Engineer: The surface this nanobody covers is a helix and a neighbouring loop and strand on a type II toxin-antitoxin system PemK/MazF family toxin from Methanosarcinales.

The target sequence is: MTIYEQGDIVLVPFPFTDLTAVKKRPALVVSANWYNKRYRDVVLVAVTSRVPHILDELDYRITESDFKTGKLYKDSVVKLGKVFTIENSLIHRKVCGLRSQTMEEILDRLDGVYREHVV

The starting nanobody is: QVQLVESGGGLVQAGGSLTLSCVASGRTLYNYTVGWFRQAPGKEREFVAAISPSGSSTNYADSVKGRFTISRDDAKNTVYLQMNSLKPEETAVYYCAAGSFPNVRLLRRRAKYWGQGTQVTVSS

Predicted starting complex, target first:
Amino acid sequence: MTIYEQGDIVLVPFPFTDLTAVKKRPALVVSANWYNKRYRDVVLVAVTSRVPHILDELDYRITESDFKTGKLYKDSVVKLGKVFTIENSLIHRKVCGLRSQTMEEILDRLDGVYREHVV
Amino acid sequence: QVQLVESGGGLVQAGGSLTLSCVASGRTLYNYTVGWFRQAPGKEREFVAAISPSGSSTNYADSVKGRFTISRDDAKNTVYLQMNSLKPEETAVYYCAAGSFPNVRLLRRRAKYWGQGTQVTVSS
């Protein structure tokens, strides 16, 4: 069994509302390494190559400088509002990995989805 | 890692105007809330203004509202602070700062990346 790490971009059968989950889609592993080793599920965030002219400010744009290993061949965004889990065994493979600094920024942004900050 | 460099500081008479620039390198500013802080001699650093990644949201300190305008030009990887009707008490080192979150109000407490600062001196 392959254990995936936080910051890995992996191919998964992405859940769709139209029930046509035959395609593999990229997703970012956001669950911590201790979690990924302990549990059968991983926590993922959707990654899309459809980069619209007007992006949701929550979305994080990935550039070539963000990869530690490998790369995505199309401009992509991490859609931080699209969080889901799957069983580790359903992950097809790792495609690339993000730099630690990029992952930290994504986690800081994701924290804003869950934690209500007092201003 | 993003590096921020301020420019546009200098000496100006009270009532005058200056435009500060913050140019980023190493990474694009597209994902960042960016803003300005200032520190006068003997005082704590204080928040001045912030702008969201898309530019759709801004936040200003009460003391500068109506006189200062923050803007961004992502094609130039630059954030600007237009300062009008400057007052002598606004003499300070002005710092550019950024954080990887869309909420402009969080910059006050969660700024992560900082520039070296640029001196603004307002003479009476």
């Amino acid at each position: 069994m392959t254990i995936y790490e936080q910051g890995d971009i992996v191919l998964v059968p992405f859940p769709f509302t139209d029930l046509t989950a035959v395609k593999k889609r990229p997703a970012l592993v956001v669950s911590a390494n201790w979690y990924n080793k302990r549990y059968r599920d991983v926590v993922l965030v959707a990654v899309t190559s459809r980069v619209p002219h007007i992006l949701d400010e929550l979305d994080y744009r990935i550039t070539e400088s963000d990869f530690k290993t490998g790369k995505l061949y199309k401009d992509s965004v991490v859609k931080l509002g699209k969080v889901f889990t799957i069983e580790n065994s359903l992950i097809h493979r790792k495609v690339c990995g993000l730099r630690s600094q990029t992952m930290e920024e994504i986690l800081d942004r994701l924290d804003g989805v869950y934690r209500e900050h007092v201003v | 890692q993003v590096q921020l460099v301020e420019s546009g500081g200098g000496l100006v008479q009270a009532g005058g105007s200056l435009t500060l620039s913050c140019v980023a390198s190493g990474r694009t500013l597209y994902n960042y809330t960016v803003g300005w802080f200032r520190q006068a001699p003997g005082k704590e650093r204080e928040f001045v203004a912030a702008i969201s990644p898309s530019g759709s949201s801004t936040n200003y300190a009460d003391s500068v509202k109506g006189r200062f305008t923050i803007s961004r030009d992502d094609a130039k990887n630059t954030v600007y602070l237009q300062m009008n009707s400057l007052k002598p008490e606004e003499t300070a080192v002005y710092y550019c700062a950024a954080g990887s979150f869309p909420n402009v109000r969080l910059l006050r407490r969660r700024a992560k990346y900082w520039g070296q600062g640029t001196q603004v001196t307002v003479s009476s």

Analyst: Every structure and binding outcome here is computed by a model that predicts and assesses interfaces, and none is measured. Residues are numbered sequentially along each chain, without an antibody scheme. Each mutant is built on and compared with the incumbent, the best design so far.

Engineer: What does Ser100 to Leu do in the binder's CDR3?

Analyst: Predicted affinity falls. Serine touches target Glu105 and hydrogen-bonds to its backbone, while leucine lies against target Glu105 and Asp108 and bonds through its own backbone to target Arg109. Meanwhile, binder Ser52 and Ser54 lose their hydrogen bonds to target Glu57, which may outweigh the added packing.

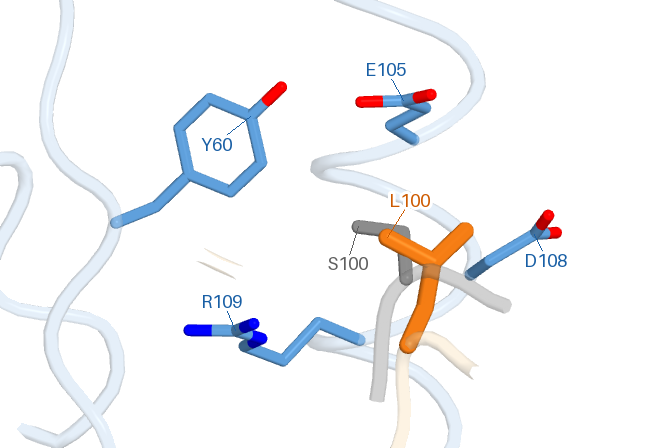
Ser100 to Leu, with the old side chain gray, the new one orange, and target Tyr60, Glu105, Asp108 and Arg109 blue. In every panel, a dashed line is a polar contact in that particular model; the text follows the consensus of the predictions, so the two can differ.

Engineer: And Pro102 to Val, in the same loop?

Analyst: It is a poorer predicted binder. Valine keeps proline's contact with target Glu57 and adds target Arg109, but binder Lys112 loses its salt bridge to target Asp108. Proline's ring restricts the backbone and may help shape CDR3.

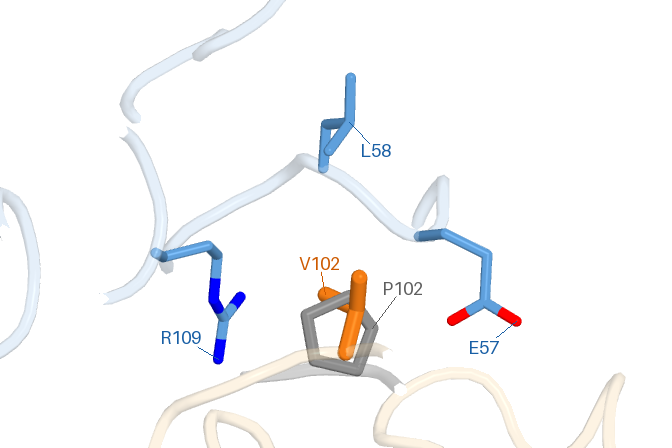
Pro102 to Val, beside target Glu57, Leu58 and Arg109.

Engineer: What about Thr28 to Pro, in CDR1?

Analyst: This is predicted to improve binding, and the mutant becomes the incumbent. Neither residue makes lasting contact with the target, so contacts don't explain the gain. Proline might steady the loop.

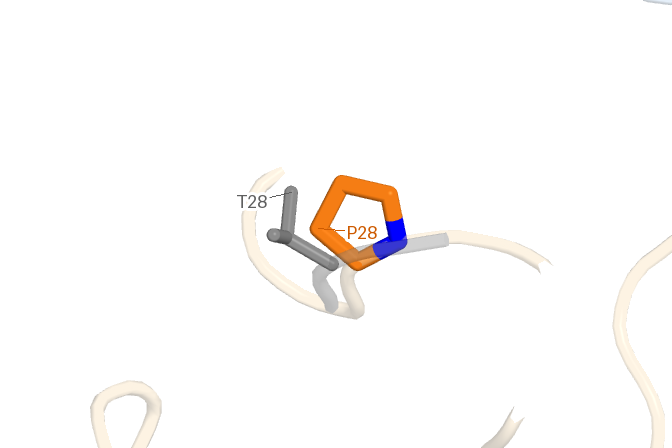
Thr28 to Pro, with no target residue near enough to draw.

Engineer: How does Tyr30 to Glu fare in CDR1?

Analyst: Predicted affinity falls sharply. Tyrosine rests against target Arg61, whereas glutamate forms a salt bridge with it and touches target Leu55. Elsewhere, binder Arg110 and Lys112 lose their bonds to target His117 and Asp108. A surface charge pair may be a poor trade for an aromatic ring against arginine.

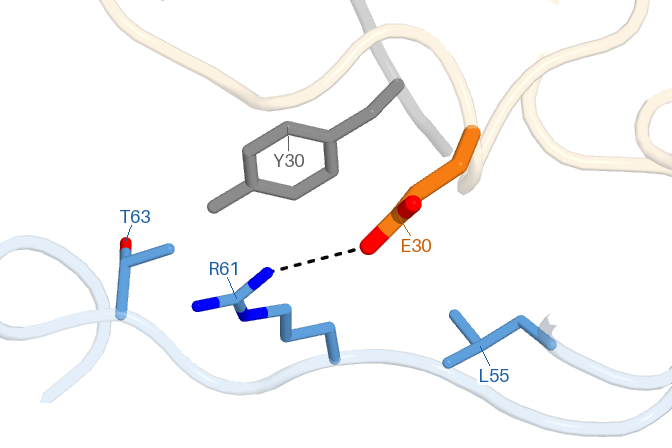
Tyr30 to Glu, near target Leu55, Arg61 and Thr63.

Engineer: Suppose Asn31 to Ser in CDR1 comes with Arg110 to Ser in CDR3.

Analyst: That is expected to be a much weaker binder. In the incumbent, Asn31 lies against target Tyr60 and Arg61 and makes backbone-mediated hydrogen bonds with target Arg61 and Arg109, while binder Arg110 bonds to target His117. The mutant cannot be placed reliably on the target, so its contacts are unknown, and neither edit can be blamed alone.

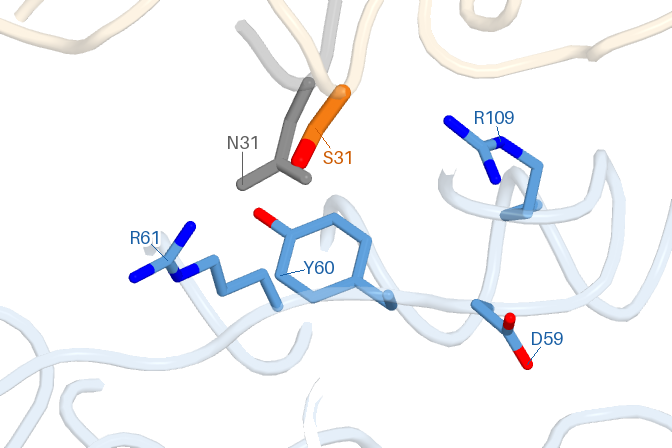
Asn31 to Ser, with target Asp59, Tyr60, Arg61 and Arg109.

Engineer: What happens with Ser100 to Leu plus Leu106 to Gly, both in CDR3?

Analyst: Predicted affinity rises, and both edits join Pro28 in the incumbent. Where serine meets only target Glu105, Leu100 spans target Tyr60, Glu105, Asp108 and Arg109. Gly106 gives up leucine's contacts with target His117 and Val119, while binder Phe101 gains target Asp111 and Gly112, and binder Pro102 gains target Leu58. Since Leu100 alone hurts the starting design, glycine may let the loop accommodate it, though Pro28 is now present too.

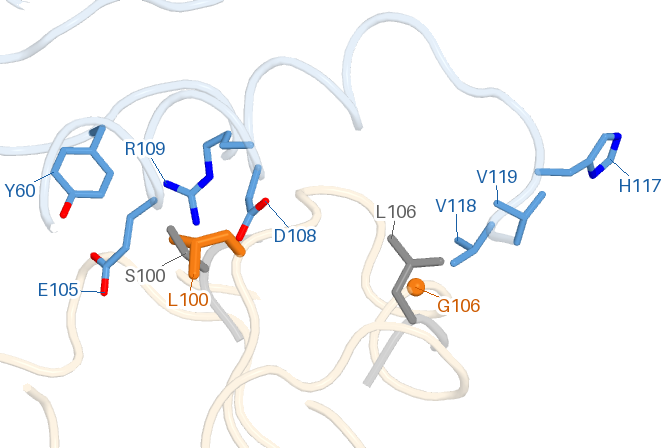
Ser100 to Leu and Leu106 to Gly, among target residues including Tyr60, Glu105, Arg109 and His117.

Engineer: How does Pro102 to Val behave on this incumbent?

Analyst: It is predicted to impair binding severely. Proline sits against target Glu57, Leu58 and Gly112, and with valine no dependable arrangement of the complex emerges. That fits a role for proline in shaping the loop.

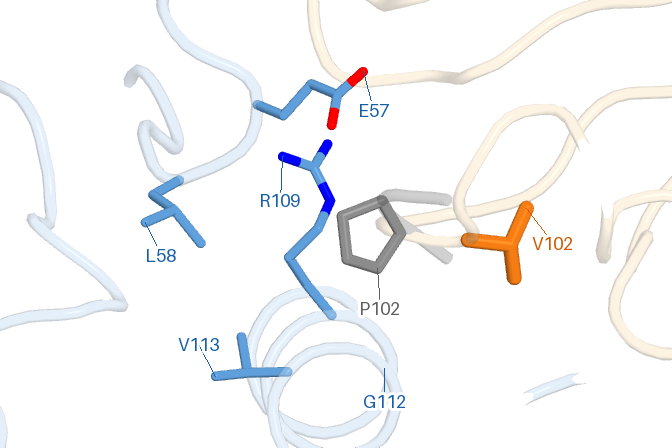
Pro102 to Val, with target Glu57, Leu58, Arg109, Gly112 and Val113.

Engineer: And Leu100 to Ile with Arg109 to Ser, both in the binder's CDR3?

Analyst: The pair is expected to reduce affinity greatly. Isoleucine touches the same target residues as leucine, and binder position 109 has no consistent partner before or after. However, binder Phe101 loses target Asp111, and binder Pro102 loses target Leu58 and Gly112. Isoleucine's branching near the backbone could shift these neighbours, but the serine may also contribute.

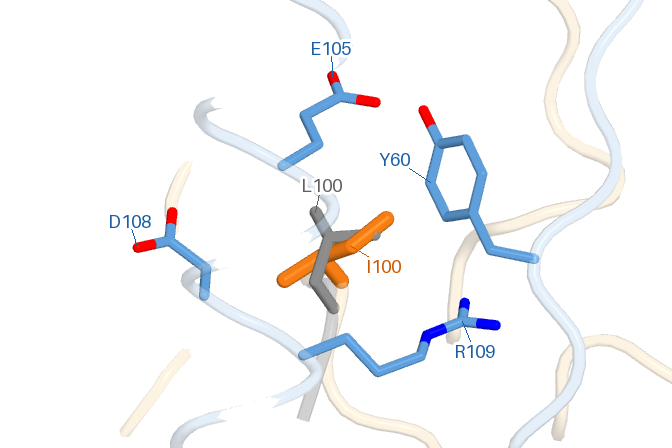
Leu100 to Ile, beside target Tyr60, Glu105, Asp108 and Arg109.

Engineer: In CDR2, what comes of Ser52 to Thr with Pro53 to Trp?

Analyst: This mutant is a far poorer predicted binder. Proline only grazes the target, while tryptophan presses against target Leu55, Glu57 and Arg109 and bonds to the backbone of target Asp56. Yet binder positions 52, 54 and 56 each lose a hydrogen bond to target Glu57. The added bulk may disturb the loop's grip on that glutamate.

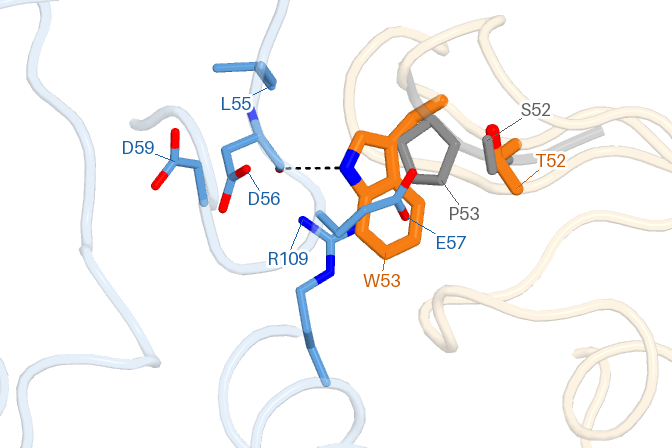
Ser52 to Thr and Pro53 to Trp, near target Leu55, Asp56, Glu57, Asp59 and Arg109.

Engineer: What about Pro53 to Val?

Analyst: It is expected to enhance affinity and is carried forward. Valine replaces proline's glancing touch with packing against target Leu55 and Glu57, plus a backbone hydrogen bond to that glutamate. Unlike proline, it has an amide hydrogen to donate, and it seems small enough to leave the serines' bonds intact. Binder Arg110 also moves away from the like-charged target Arg115.

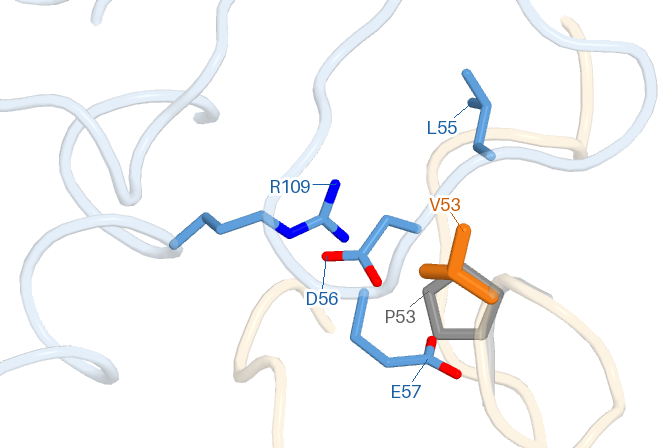
Pro53 to Val, with target Leu55, Asp56, Glu57 and Arg109.

Engineer: What if CDR3 takes Pro102 to Val and Gly106 to Leu?

Analyst: Predicted affinity drops steeply. Leu106 regains target His117, but Val102 merely brushes target Glu57, Leu58, Arg109 and Gly112, where proline fits closely. Binder Ser56 and Leu100 also lose hydrogen bonds. The earlier valine mutants make position 102 a suspect, though this pair doesn't isolate it.

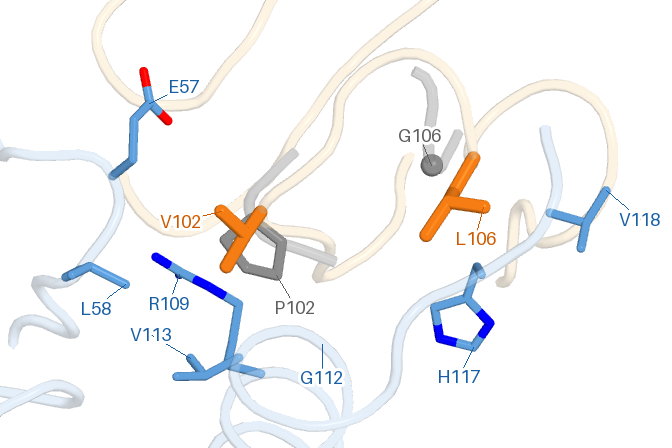
Pro102 to Val and Gly106 to Leu, among target residues including Glu57, Leu58, Gly112 and His117.

Engineer: How about Arg27 to Lys with Tyr30 to Ser, in CDR1?

Analyst: Together they are predicted to impair binding. Arginine hydrogen-bonds to target Tyr60 and forms salt bridges with target Asp66 and Glu105, while lysine, with its smaller charged head, keeps only the Asp66 bridge. Serine gives up nearly all of tyrosine's contact with target Leu55 and Arg61. Either loss could matter.

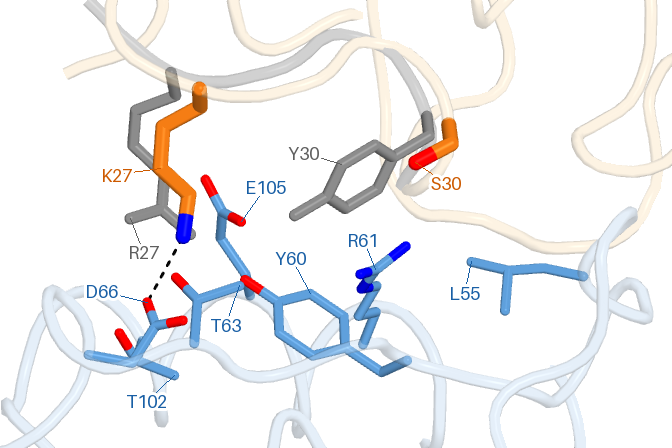
Arg27 to Lys and Tyr30 to Ser, with target residues including Leu55, Tyr60, Arg61, Asp66 and Glu105.

Engineer: And Pro102 to Val alone, now that the binder has Val53?

Analyst: A much weaker binder is expected. Valine retains proline's contacts with target Leu58, Arg109 and Gly112 but loses target Glu57. Binder Ser56 also loses its bond to that glutamate, and binder Leu100 stops packing against target Arg109. This edit is enough by itself for a large predicted loss.

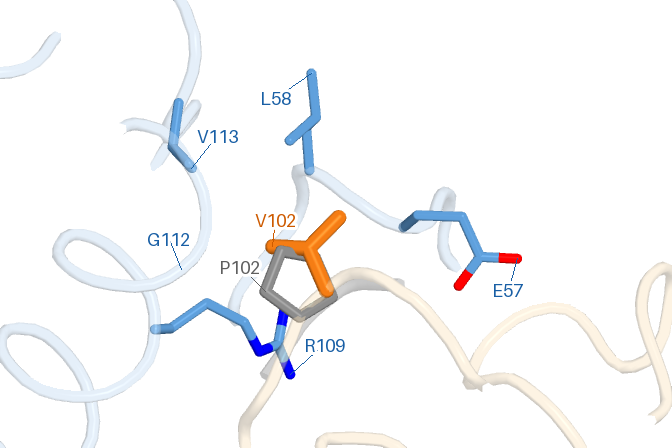
Pro102 to Val, facing target Glu57, Leu58, Arg109, Gly112 and Val113.

Engineer: What do Tyr30 to Ser and Thr33 to Val do in CDR1?

Analyst: Predicted affinity is about unchanged, so the incumbent stays. Ser30 loses target Arg61 and only skims target Leu55, while binder position 33 hardly reaches target Arg109 either way. A new salt bridge between binder Arg110 and target Asp108 may offset the lost packing.

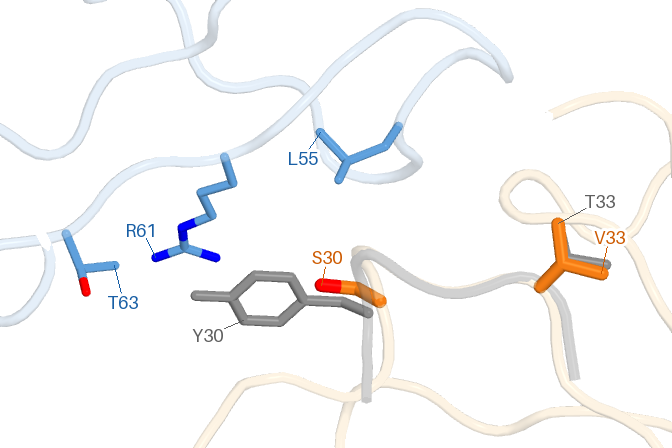
Tyr30 to Ser and Thr33 to Val, with target Leu55, Arg61 and Thr63.

Engineer: What about Tyr30 to Phe?

Analyst: It is expected to bind about equally well and isn't kept. Both rings rest against target Leu55 and Arg61, suggesting that the hydroxyl adds little.

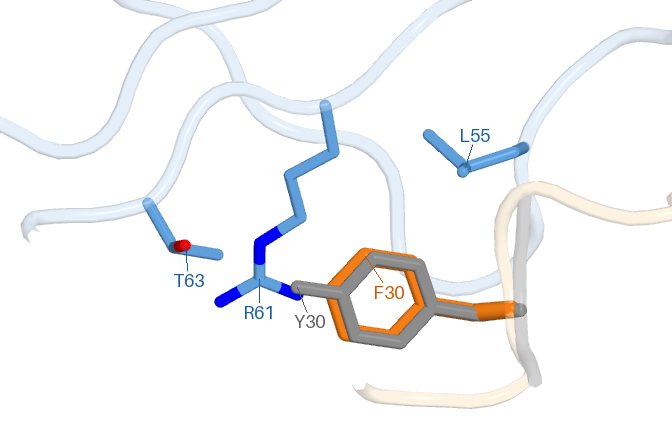
Tyr30 to Phe, beside target Leu55, Arg61 and Thr63.

Engineer: And Tyr30 to Ser by itself?

Analyst: That is a poorer predicted binder. Without the ring, contact with target Arg61 disappears and target Leu55 is scarcely reached. This suggests that Val33 compensates when paired with Ser30, although its own contacts don't show how.

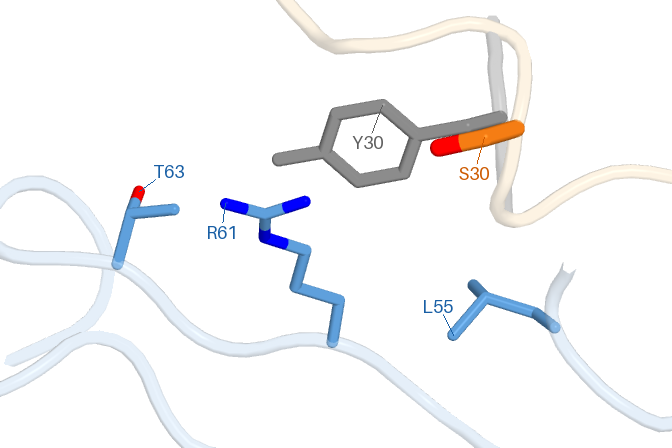
Tyr30 to Ser, near target Leu55, Arg61 and Thr63.

Engineer: Which design is best overall?

Analyst: The incumbent, carrying Thr28 to Pro, Pro53 to Val, Ser100 to Leu and Leu106 to Gly. It is a far better predicted binder than the start, and its interface is modelled with confidence.

Its sequence is: QVQLVESGGGLVQAGGSLTLSCVASGRPLYNYTVGWFRQAPGKEREFVAAISVSGSSTNYADSVKGRFTISRDDAKNTVYLQMNSLKPEETAVYYCAAGLFPNVRGLRRRAKYWGQGTQVTVSS

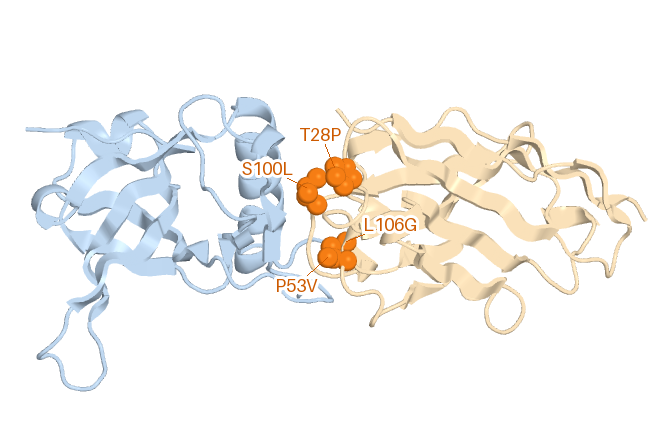
The final complex, with the target pale blue, the binder pale orange and side chains that differ from the start as orange spheres.

Engineer: So what does this target want from a binder?

Analyst: The predictions favor surrounding target Glu57 with hydrogen bonds from binder Ser52, Ser54 and Ser56 and from the backbone of a compact, nonpolar Val53. In CDR1 they favor Pro28 and an aromatic ring at position 30 against target Leu55 and Arg61. The best design also keeps binder Arg27 bridging target Asp66 and Glu105, and binder Asn31 against target Tyr60, though neither is edited alone.

In CDR3 they favor Pro102 between the target's loop and helix, and Leu100 against the helix when accompanied by Gly106. They disfavor valine at binder position 102, glutamate or a lone serine edit at position 30, and extra bulk that costs hydrogen bonds to target Glu57.